# Tuning an antibody against a Spirosoma DUF4296 protein

The surface this antibody Fv covers is largely helical, mixing exposed tyrosines and other hydrophobic side chains with serines and glutamates. It belongs to our target, a DUF4296 domain-containing protein from Spirosoma. Nothing here is measured in a lab: structures and outcomes are all computed.

Target: MLLSGWLVAACTAPENKPPEHLLTQDQMASILIDVHLAEAKISRINLHSTDSANIVYKHLEGAIFKKNGVDTATYRKSYIFYSSHPADMEAIYKRVTEELKKKVDAHSPKTS

Starting antibody: VH: QVQLKQSDAELVKPGASVKISCKASGYTDPYKFFHWVKQKPEQGLDWIGYIDLHLGVIKYNEKFKDKVTLTADKSSSTASMHLNSLTSEDSAVYFCKRDEVGFSYWGQGTTLTVSS VL: DILMTQSHKFMSTSVGDRVSITCKASQDIRKYLAWYQQKPGRSPKVLIYSATTRHTGVPDRFTGSGSGTDFTLTISNVQSEDLTDYFCQQYYSLPQTFGVGTKLELK

Numbering is sequential along each chain. Antibody residues are marked heavy-chain or light-chain, and unmarked residues are the target's. Each step is compared with the parent, the best design so far.

## Heavy-chain Asp52→Tyr + Leu55→Ala + light-chain Ser93→Thr

Problem: Suppose we introduce these substitutions. What happens to binding?

Solution: It probably weakens sharply. In the parent's CDR-H2 loop, heavy-chain Asp52 hydrogen-bonds to Tyr79 and heavy-chain Leu55 rests against Tyr75, Arg76 and Tyr79. Light-chain Ser93 only grazes Pro86. The variant cannot be placed reliably, perhaps because tyrosine crowds the site while alanine leaves a gap.

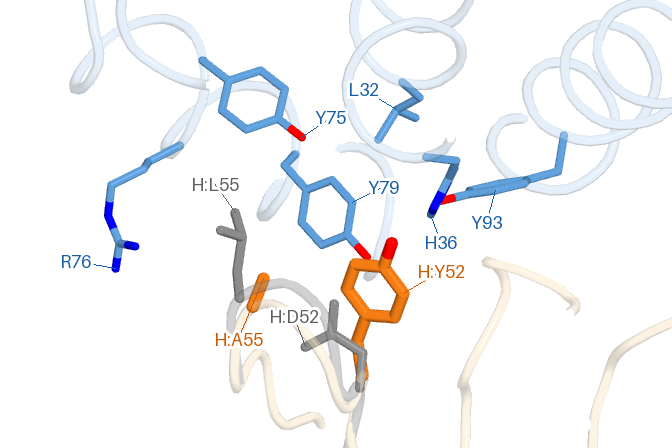
Heavy-chain Asp52→Tyr + Leu55→Ala on the parent's pose near Tyr75, Arg76 and Tyr79, with old side chains gray, new ones orange and target residues blue. Dashes in these pictures mark polar contacts in a single prediction; the discussion ignores those that don't recur across predictions.

## Heavy-chain Tyr31→Leu + Asp52→Ile + light-chain Leu94→Gly

Problem: Will the target be bound less tightly?

Solution: Yes, far less tightly, by prediction. No dependable pose emerges. Isoleucine cannot supply the side-chain hydrogen bond to Tyr79, and glycine cannot cover Ser84 and Pro86 as light-chain Leu94 does. Replacing heavy-chain Tyr31 also removes a ring from Met89 and Tyr93.

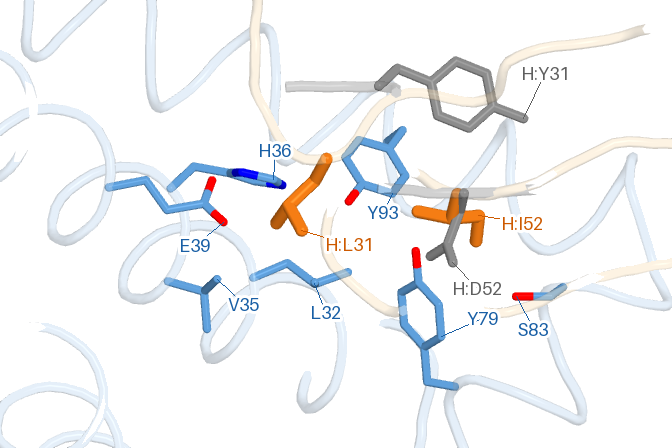
Heavy-chain Tyr31→Leu + Asp52→Ile on the parent's pose near Tyr79 and Tyr93.

## Heavy-chain Tyr31→Met + Val101→Pro

Problem: We are choosing designs to keep. Should this one bind worse?

Solution: No, it should bind better, and it becomes the parent. Heavy-chain Met31 still covers Met89 and Tyr93. Heavy-chain Pro101 keeps valine's contacts with Tyr93 and Lys94 and adds Glu90, which light-chain Tyr32 releases. Proline may steady CDR-H3, though either substitution could be responsible.

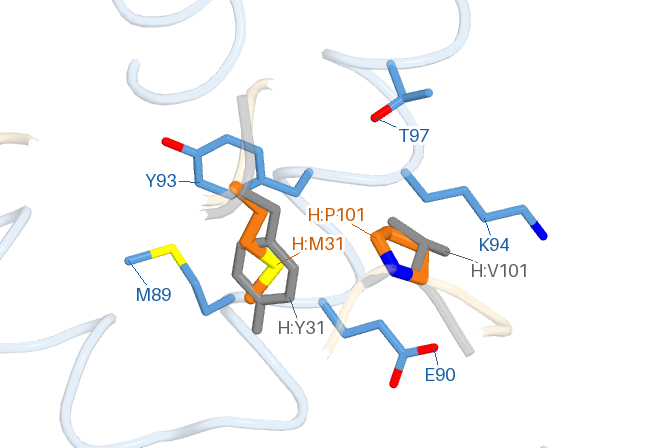
Heavy-chain Tyr31→Met + Val101→Pro beside Met89, Glu90, Tyr93 and Lys94.

## Heavy-chain Tyr50→Phe + His54→Ser

Problem: Can I order this pair without worrying about losing binding?

Solution: No, binding likely drops steeply, and the pose becomes uncertain. Phenylalanine lacks the hydroxyl that bonds to Ser83's backbone. Serine may be too short to replace heavy-chain His54, which hydrogen-bonds to Tyr75 and touches Val35 and Tyr79.

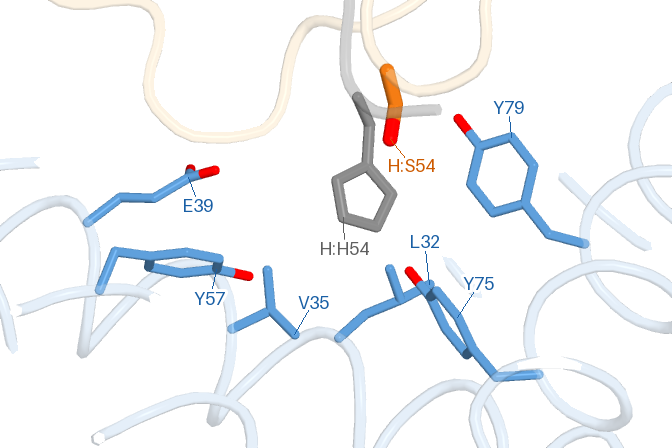
Heavy-chain His54→Ser near Val35, Tyr75 and Tyr79.

## Heavy-chain Phe33→Tyr + Tyr50→Met + Val57→His

Problem: What would these substitutions do to binding?

Solution: They would probably weaken it greatly. Heavy-chain Phe33 sits against Ser83 and Met89, whereas tyrosine only brushes Tyr79 and Met89. Heavy-chain Met50 touches Ser83 without the hydrogen bond. Heavy-chain His57 leaves Tyr79 for Ile80 and a bond to Glu15, apparently poor compensation.

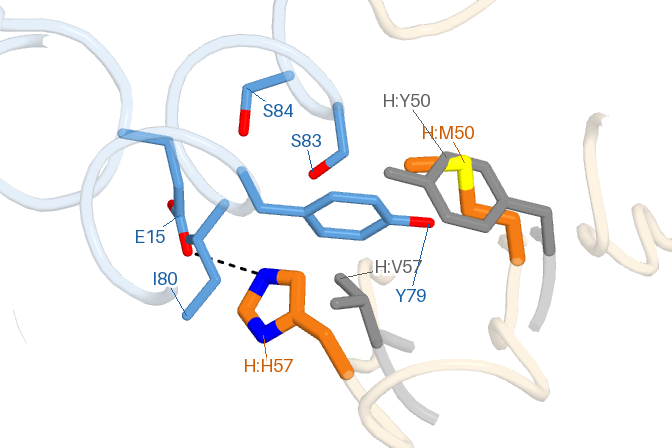
Heavy-chain Tyr50→Met + Val57→His near Glu15, Tyr79, Ile80 and Ser83.

## Heavy-chain Tyr50→Lys + Asp52→Asn + light-chain Tyr32→Phe

Problem: Will this trio loosen the antibody's hold?

Solution: Yes, a much looser hold is predicted, with no reliable placement. The substitutions put a positive charge beside Ser83, neutralize Tyr79's partner and remove a hydroxyl from the ring over Ala87. Their effects cannot be separated.

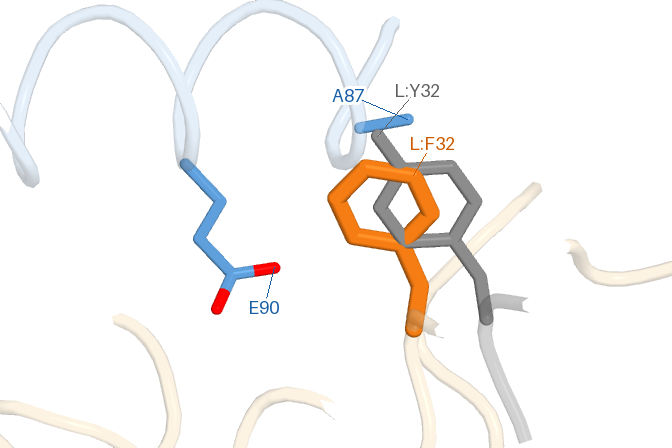
Light-chain Tyr32→Phe near Ala87 and Glu90.

## Heavy-chain Pro30→Arg + Lys59→Tyr + light-chain Leu94→Arg

Problem: Should we expect this candidate to bind worse than the parent?

Solution: Yes, it should bind worse. Heavy-chain Pro30 lies against His36, Tyr93 and Leu100, while arginine merely skims the first two. Heavy-chain Tyr59 loses lysine's hydrogen bond to Ser84. Light-chain Arg94 trades Pro86 for a salt bridge with Glu15, and the antibody shifts, pulling heavy-chain Tyr50 off Ser83.

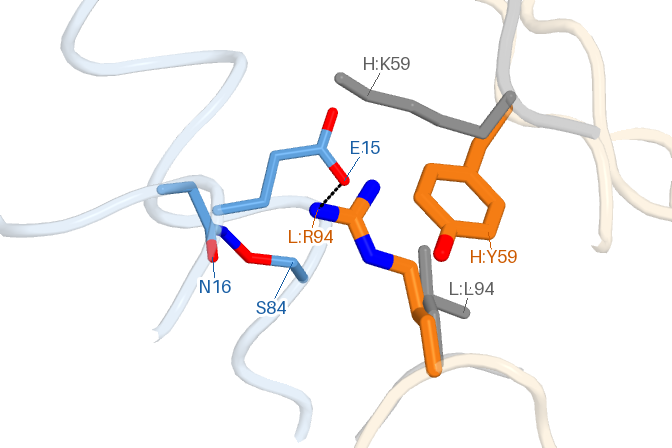
Heavy-chain Lys59→Tyr + light-chain Leu94→Arg near Glu15 and Ser84, with the parent laid onto the new pose.

## Heavy-chain His54→Arg + Lys59→Thr + light-chain Ser93→Asn

Problem: Can I order these substitutions without risking binding?

Solution: No, binding likely falls a long way, and the pose is unresolved. Arginine may fit poorly in histidine's place between Val35, Tyr75 and Tyr79, and threonine may not reach Ser84. Light-chain Ser93 has little contact to lose.

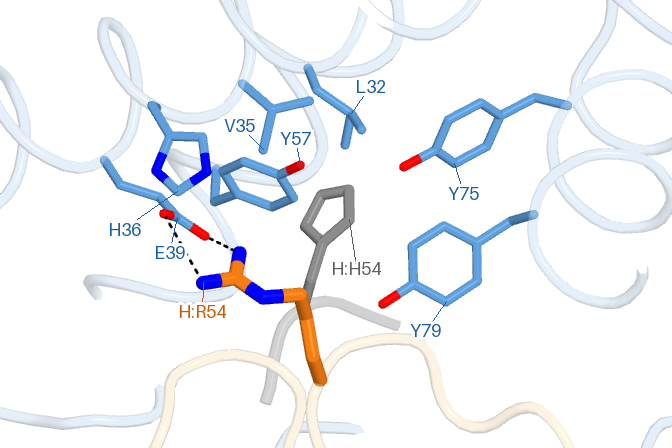
Heavy-chain His54→Arg near Val35, Tyr75 and Tyr79.

## Heavy-chain Pro30→Leu + Ser104→Thr + light-chain Tyr91→His

Problem: Suppose we make these three substitutions. How does binding respond?

Solution: It likely improves, giving a new parent. Heavy-chain Leu30 gives up a backbone hydrogen bond to His36 but extends its packing to Thr97. Light-chain His91 hydrogen-bonds to Glu90, which tyrosine scarcely reaches. Either could help, while heavy-chain position 104 makes no stable contact before or after.

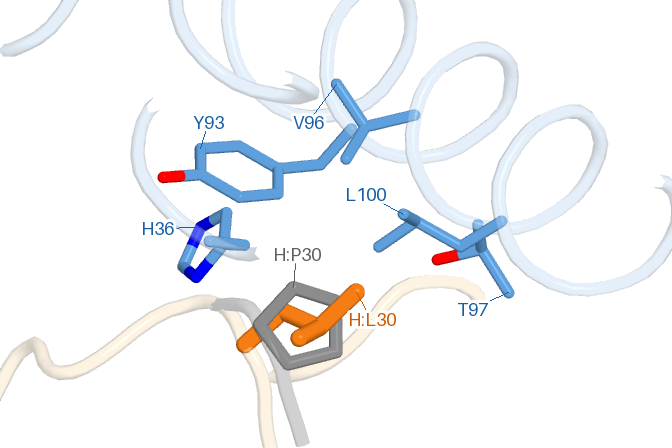
Heavy-chain Pro30→Leu beside His36, Tyr93, Thr97 and Leu100.

## Heavy-chain Leu30→Ile + Pro101→Asn + light-chain Tyr92→Leu

Problem: Will the target be held less tightly now?

Solution: Yes, the prediction is weaker binding. Heavy-chain Ile30 regains the backbone bond to His36 but no longer packs against it or Thr97. Heavy-chain Asn101 keeps only Lys94. Light-chain Leu92 loses tyrosine's packing and backbone bond with Ala87, so the interface thins in three places.

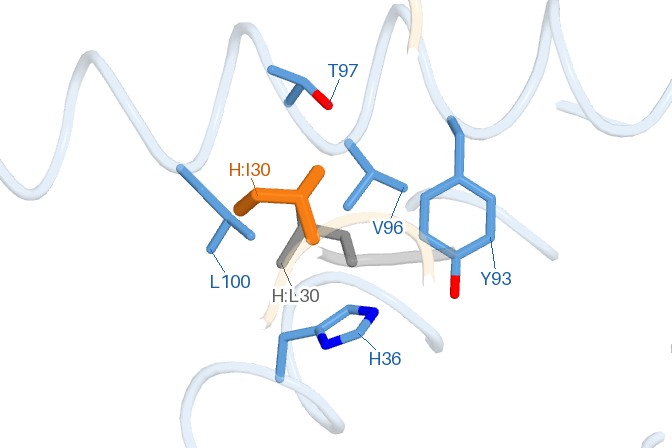
Heavy-chain Leu30→Ile beside His36, Tyr93, Thr97 and Leu100.

## Heavy-chain Leu55→Met + Pro101→Tyr + light-chain Tyr32→Lys

Problem: Before we keep or discard it, should this variant bind worse?

Solution: Yes, it should bind far worse. Heavy-chain Met55 adds Tyr75 and a backbone bond to Arg76, and light-chain Lys32 forms a salt bridge with Glu90. However, heavy-chain Tyr101 abandons Glu90, Tyr93 and Lys94 for Thr97, and light-chain Tyr92 loses its bond to Ala87. Those losses may outweigh the gains.

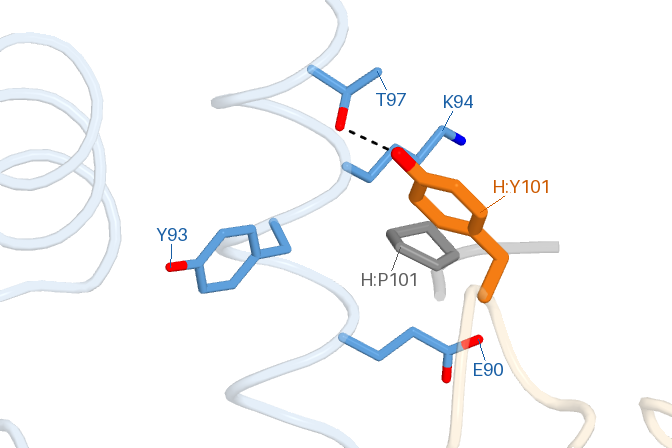
Heavy-chain Pro101→Tyr near Glu90, Tyr93, Lys94 and Thr97.

## Heavy-chain Asp52→Glu + light-chain Tyr32→Arg + Tyr92→Arg

Problem: Is this trio safe to order without losing binding?

Solution: No, a large drop is expected. Heavy-chain Glu52 preserves the Tyr79 bond and light-chain Arg32 pairs with Glu90, but light-chain Arg92 loses tyrosine's hold on Ala87. The contacts hardly explain so large a drop.

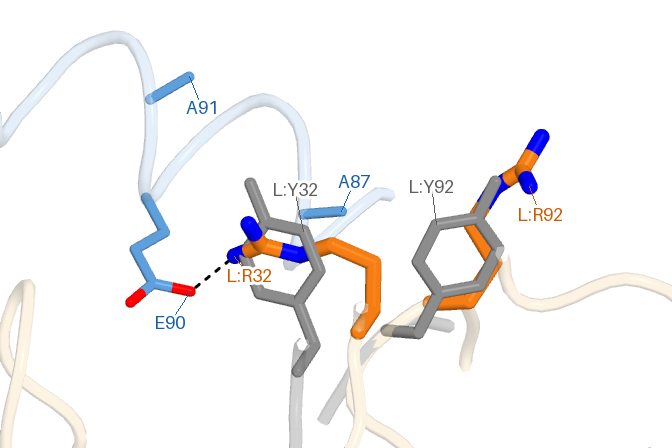
Light-chain Tyr32→Arg + Tyr92→Arg near Ala87 and Glu90.

## Heavy-chain Leu30→Tyr + Tyr50→Phe + Glu100→Gly

Problem: What happens to binding if these go in together?

Solution: It likely improves, and this becomes the parent. Heavy-chain Tyr30 covers His36, Tyr93 and Leu100, though not Thr97. Heavy-chain Gly100 removes a negative charge near Glu90, possibly easing repulsion. Heavy-chain Met31 now reaches Glu90, while heavy-chain Lys32 loses its salt bridge with Glu39.

Heavy-chain Phe50 touches Ser83 without a hydrogen bond. That bond is therefore dispensable here, which casts suspicion on heavy-chain His54→Ser in the earlier pairing.

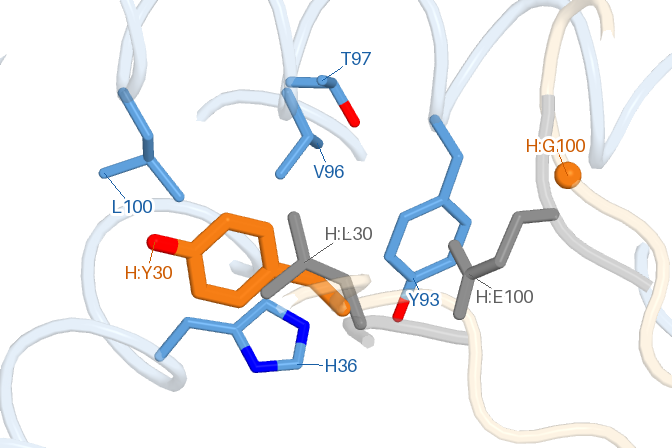
Heavy-chain Leu30→Tyr + Glu100→Gly, with the target's His36, Tyr93 and Leu100.

## Heavy-chain Phe33→Trp + light-chain Ser93→Pro

Problem: Will this pair bind the target less tightly?

Solution: Yes, less tightly, in the prediction. Heavy-chain Trp33 keeps Ser83 and Met89, adds Pro86 and hydrogen-bonds to Tyr79. Light-chain Pro93, like serine, only grazes Pro86, but neighboring light-chain Tyr92 loses its backbone bond to Ala87. Proline may distort that loop, or tryptophan may be too bulky.

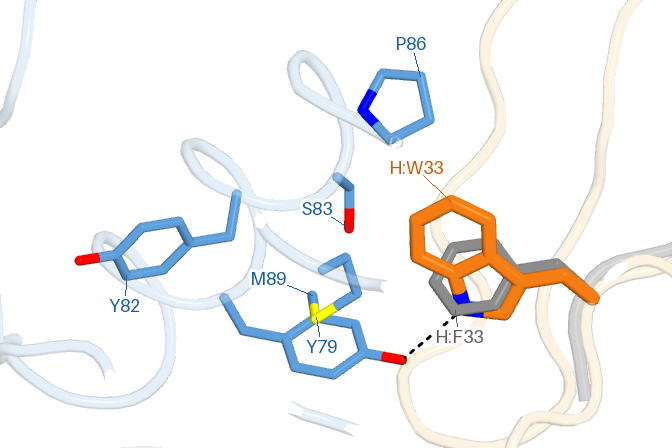
Heavy-chain Phe33→Trp among Tyr79, Ser83, Pro86 and Met89.

## Heavy-chain Phe50→Leu + Asp52→Ser + light-chain Tyr32→Asp

Problem: In sorting our candidates, should we expect weaker binding here?

Solution: Yes, much weaker binding is predicted, with no trustworthy pose. The rings against Ser83 and Ala87 disappear, Tyr79's partner shortens, and light-chain Asp32 may repel Glu90.

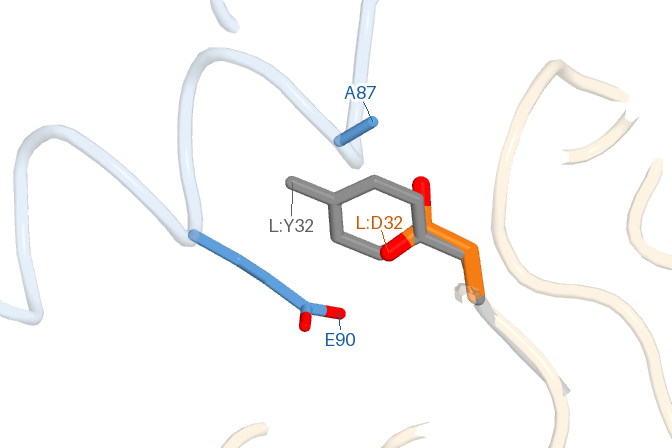
Light-chain Tyr32→Asp on the parent's pose near Ala87 and Glu90.

## Heavy-chain Tyr30→Leu + Gly100→Leu + light-chain Ser93→Phe

Problem: Can I order this variant and count on keeping binding?

Solution: No, binding likely drops. Heavy-chain Leu30 swaps the target's Leu100 for Thr97, and the other two new side chains find no steady partner. Their bulk may disturb neighbors: heavy-chain Met31 leaves Glu90, and light-chain Tyr92 loses its Ala87 bond.

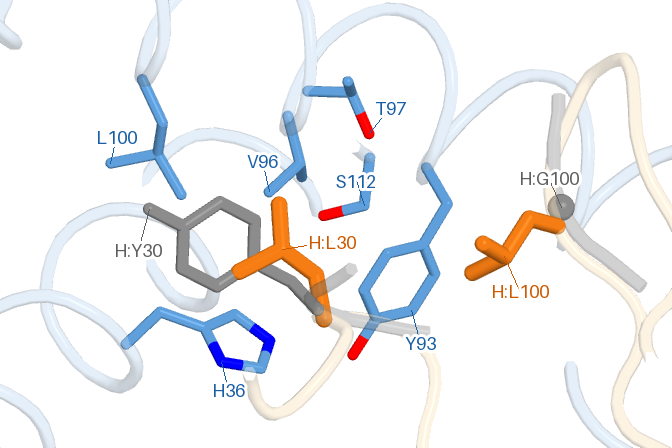
Heavy-chain Tyr30→Leu + Gly100→Leu, with the target's His36, Tyr93, Thr97 and Leu100.

## Heavy-chain Tyr30→Ile + Phe50→Tyr + Pro101→Val

Problem: Suppose we introduce this trio. What becomes of binding?

Solution: It probably weakens. Heavy-chain Ile30 adds Val96, heavy-chain Tyr50 restores the Ser83 bond, and heavy-chain Val101 retains Tyr93 and Lys94. Yet heavy-chain Met31 slips off Met89 and Glu90, which may matter more.

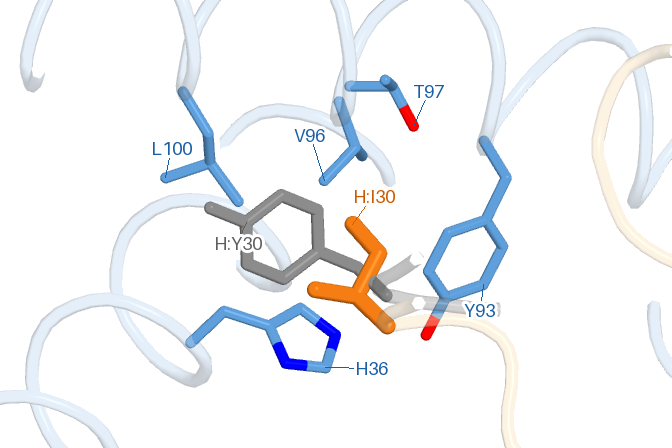
Heavy-chain Tyr30→Ile beside His36, Tyr93, Val96 and Leu100.

## What this target wants

The best design carries heavy-chain Pro30→Tyr + Tyr31→Met + Tyr50→Phe + Glu100→Gly + Val101→Pro + Ser104→Thr + light-chain Tyr91→His. It is predicted to bind far better than the start, with a confidently modelled interface.

Final antibody: VH: QVQLKQSDAELVKPGASVKISCKASGYTDYMKFFHWVKQKPEQGLDWIGFIDLHLGVIKYNEKFKDKVTLTADKSSSTASMHLNSLTSEDSAVYFCKRDGPGFTYWGQGTTLTVSS VL: DILMTQSHKFMSTSVGDRVSITCKASQDIRKYLAWYQQKPGRSPKVLIYSATTRHTGVPDRFTGSGSGTDFTLTISNVQSEDLTDYFCQQHYSLPQTFGVGTKLELK

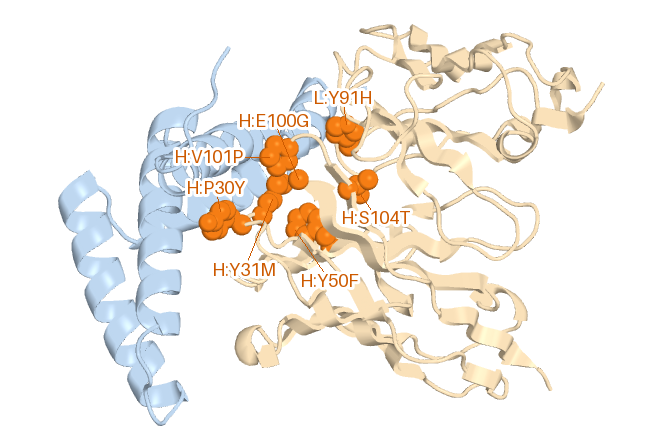
The final complex, with the target pale blue, the antibody pale orange and side chains that differ from the start as orange spheres.

Because substitutions come in groups, individual preferences are inferences. Around Tyr75 and Tyr79, the predictions favor keeping heavy-chain Asp52 and His54 as hydrogen-bonding partners, flanked by hydrophobic heavy-chain Leu55 and Val57. Every variant replacing that aspartate or histidine fares far worse.

Across His36, Ser83, Met89 and Tyr93, they favor packing: rings at heavy-chain positions 30, 33 and 50, methionine at 31 and compact proline at 101. Ser84 pairs with heavy-chain Lys59, while light-chain Leu94 covers Pro86 and light-chain Tyr32 and Tyr92 cover Ala87.

Near Glu90, the predictions favor a hydrogen-bond donor at light-chain position 91 and glycine at heavy-chain position 100. They argue against charging light-chain position 32, disturbing the backbone bond to Ala87, or trading established packing for a new salt bridge.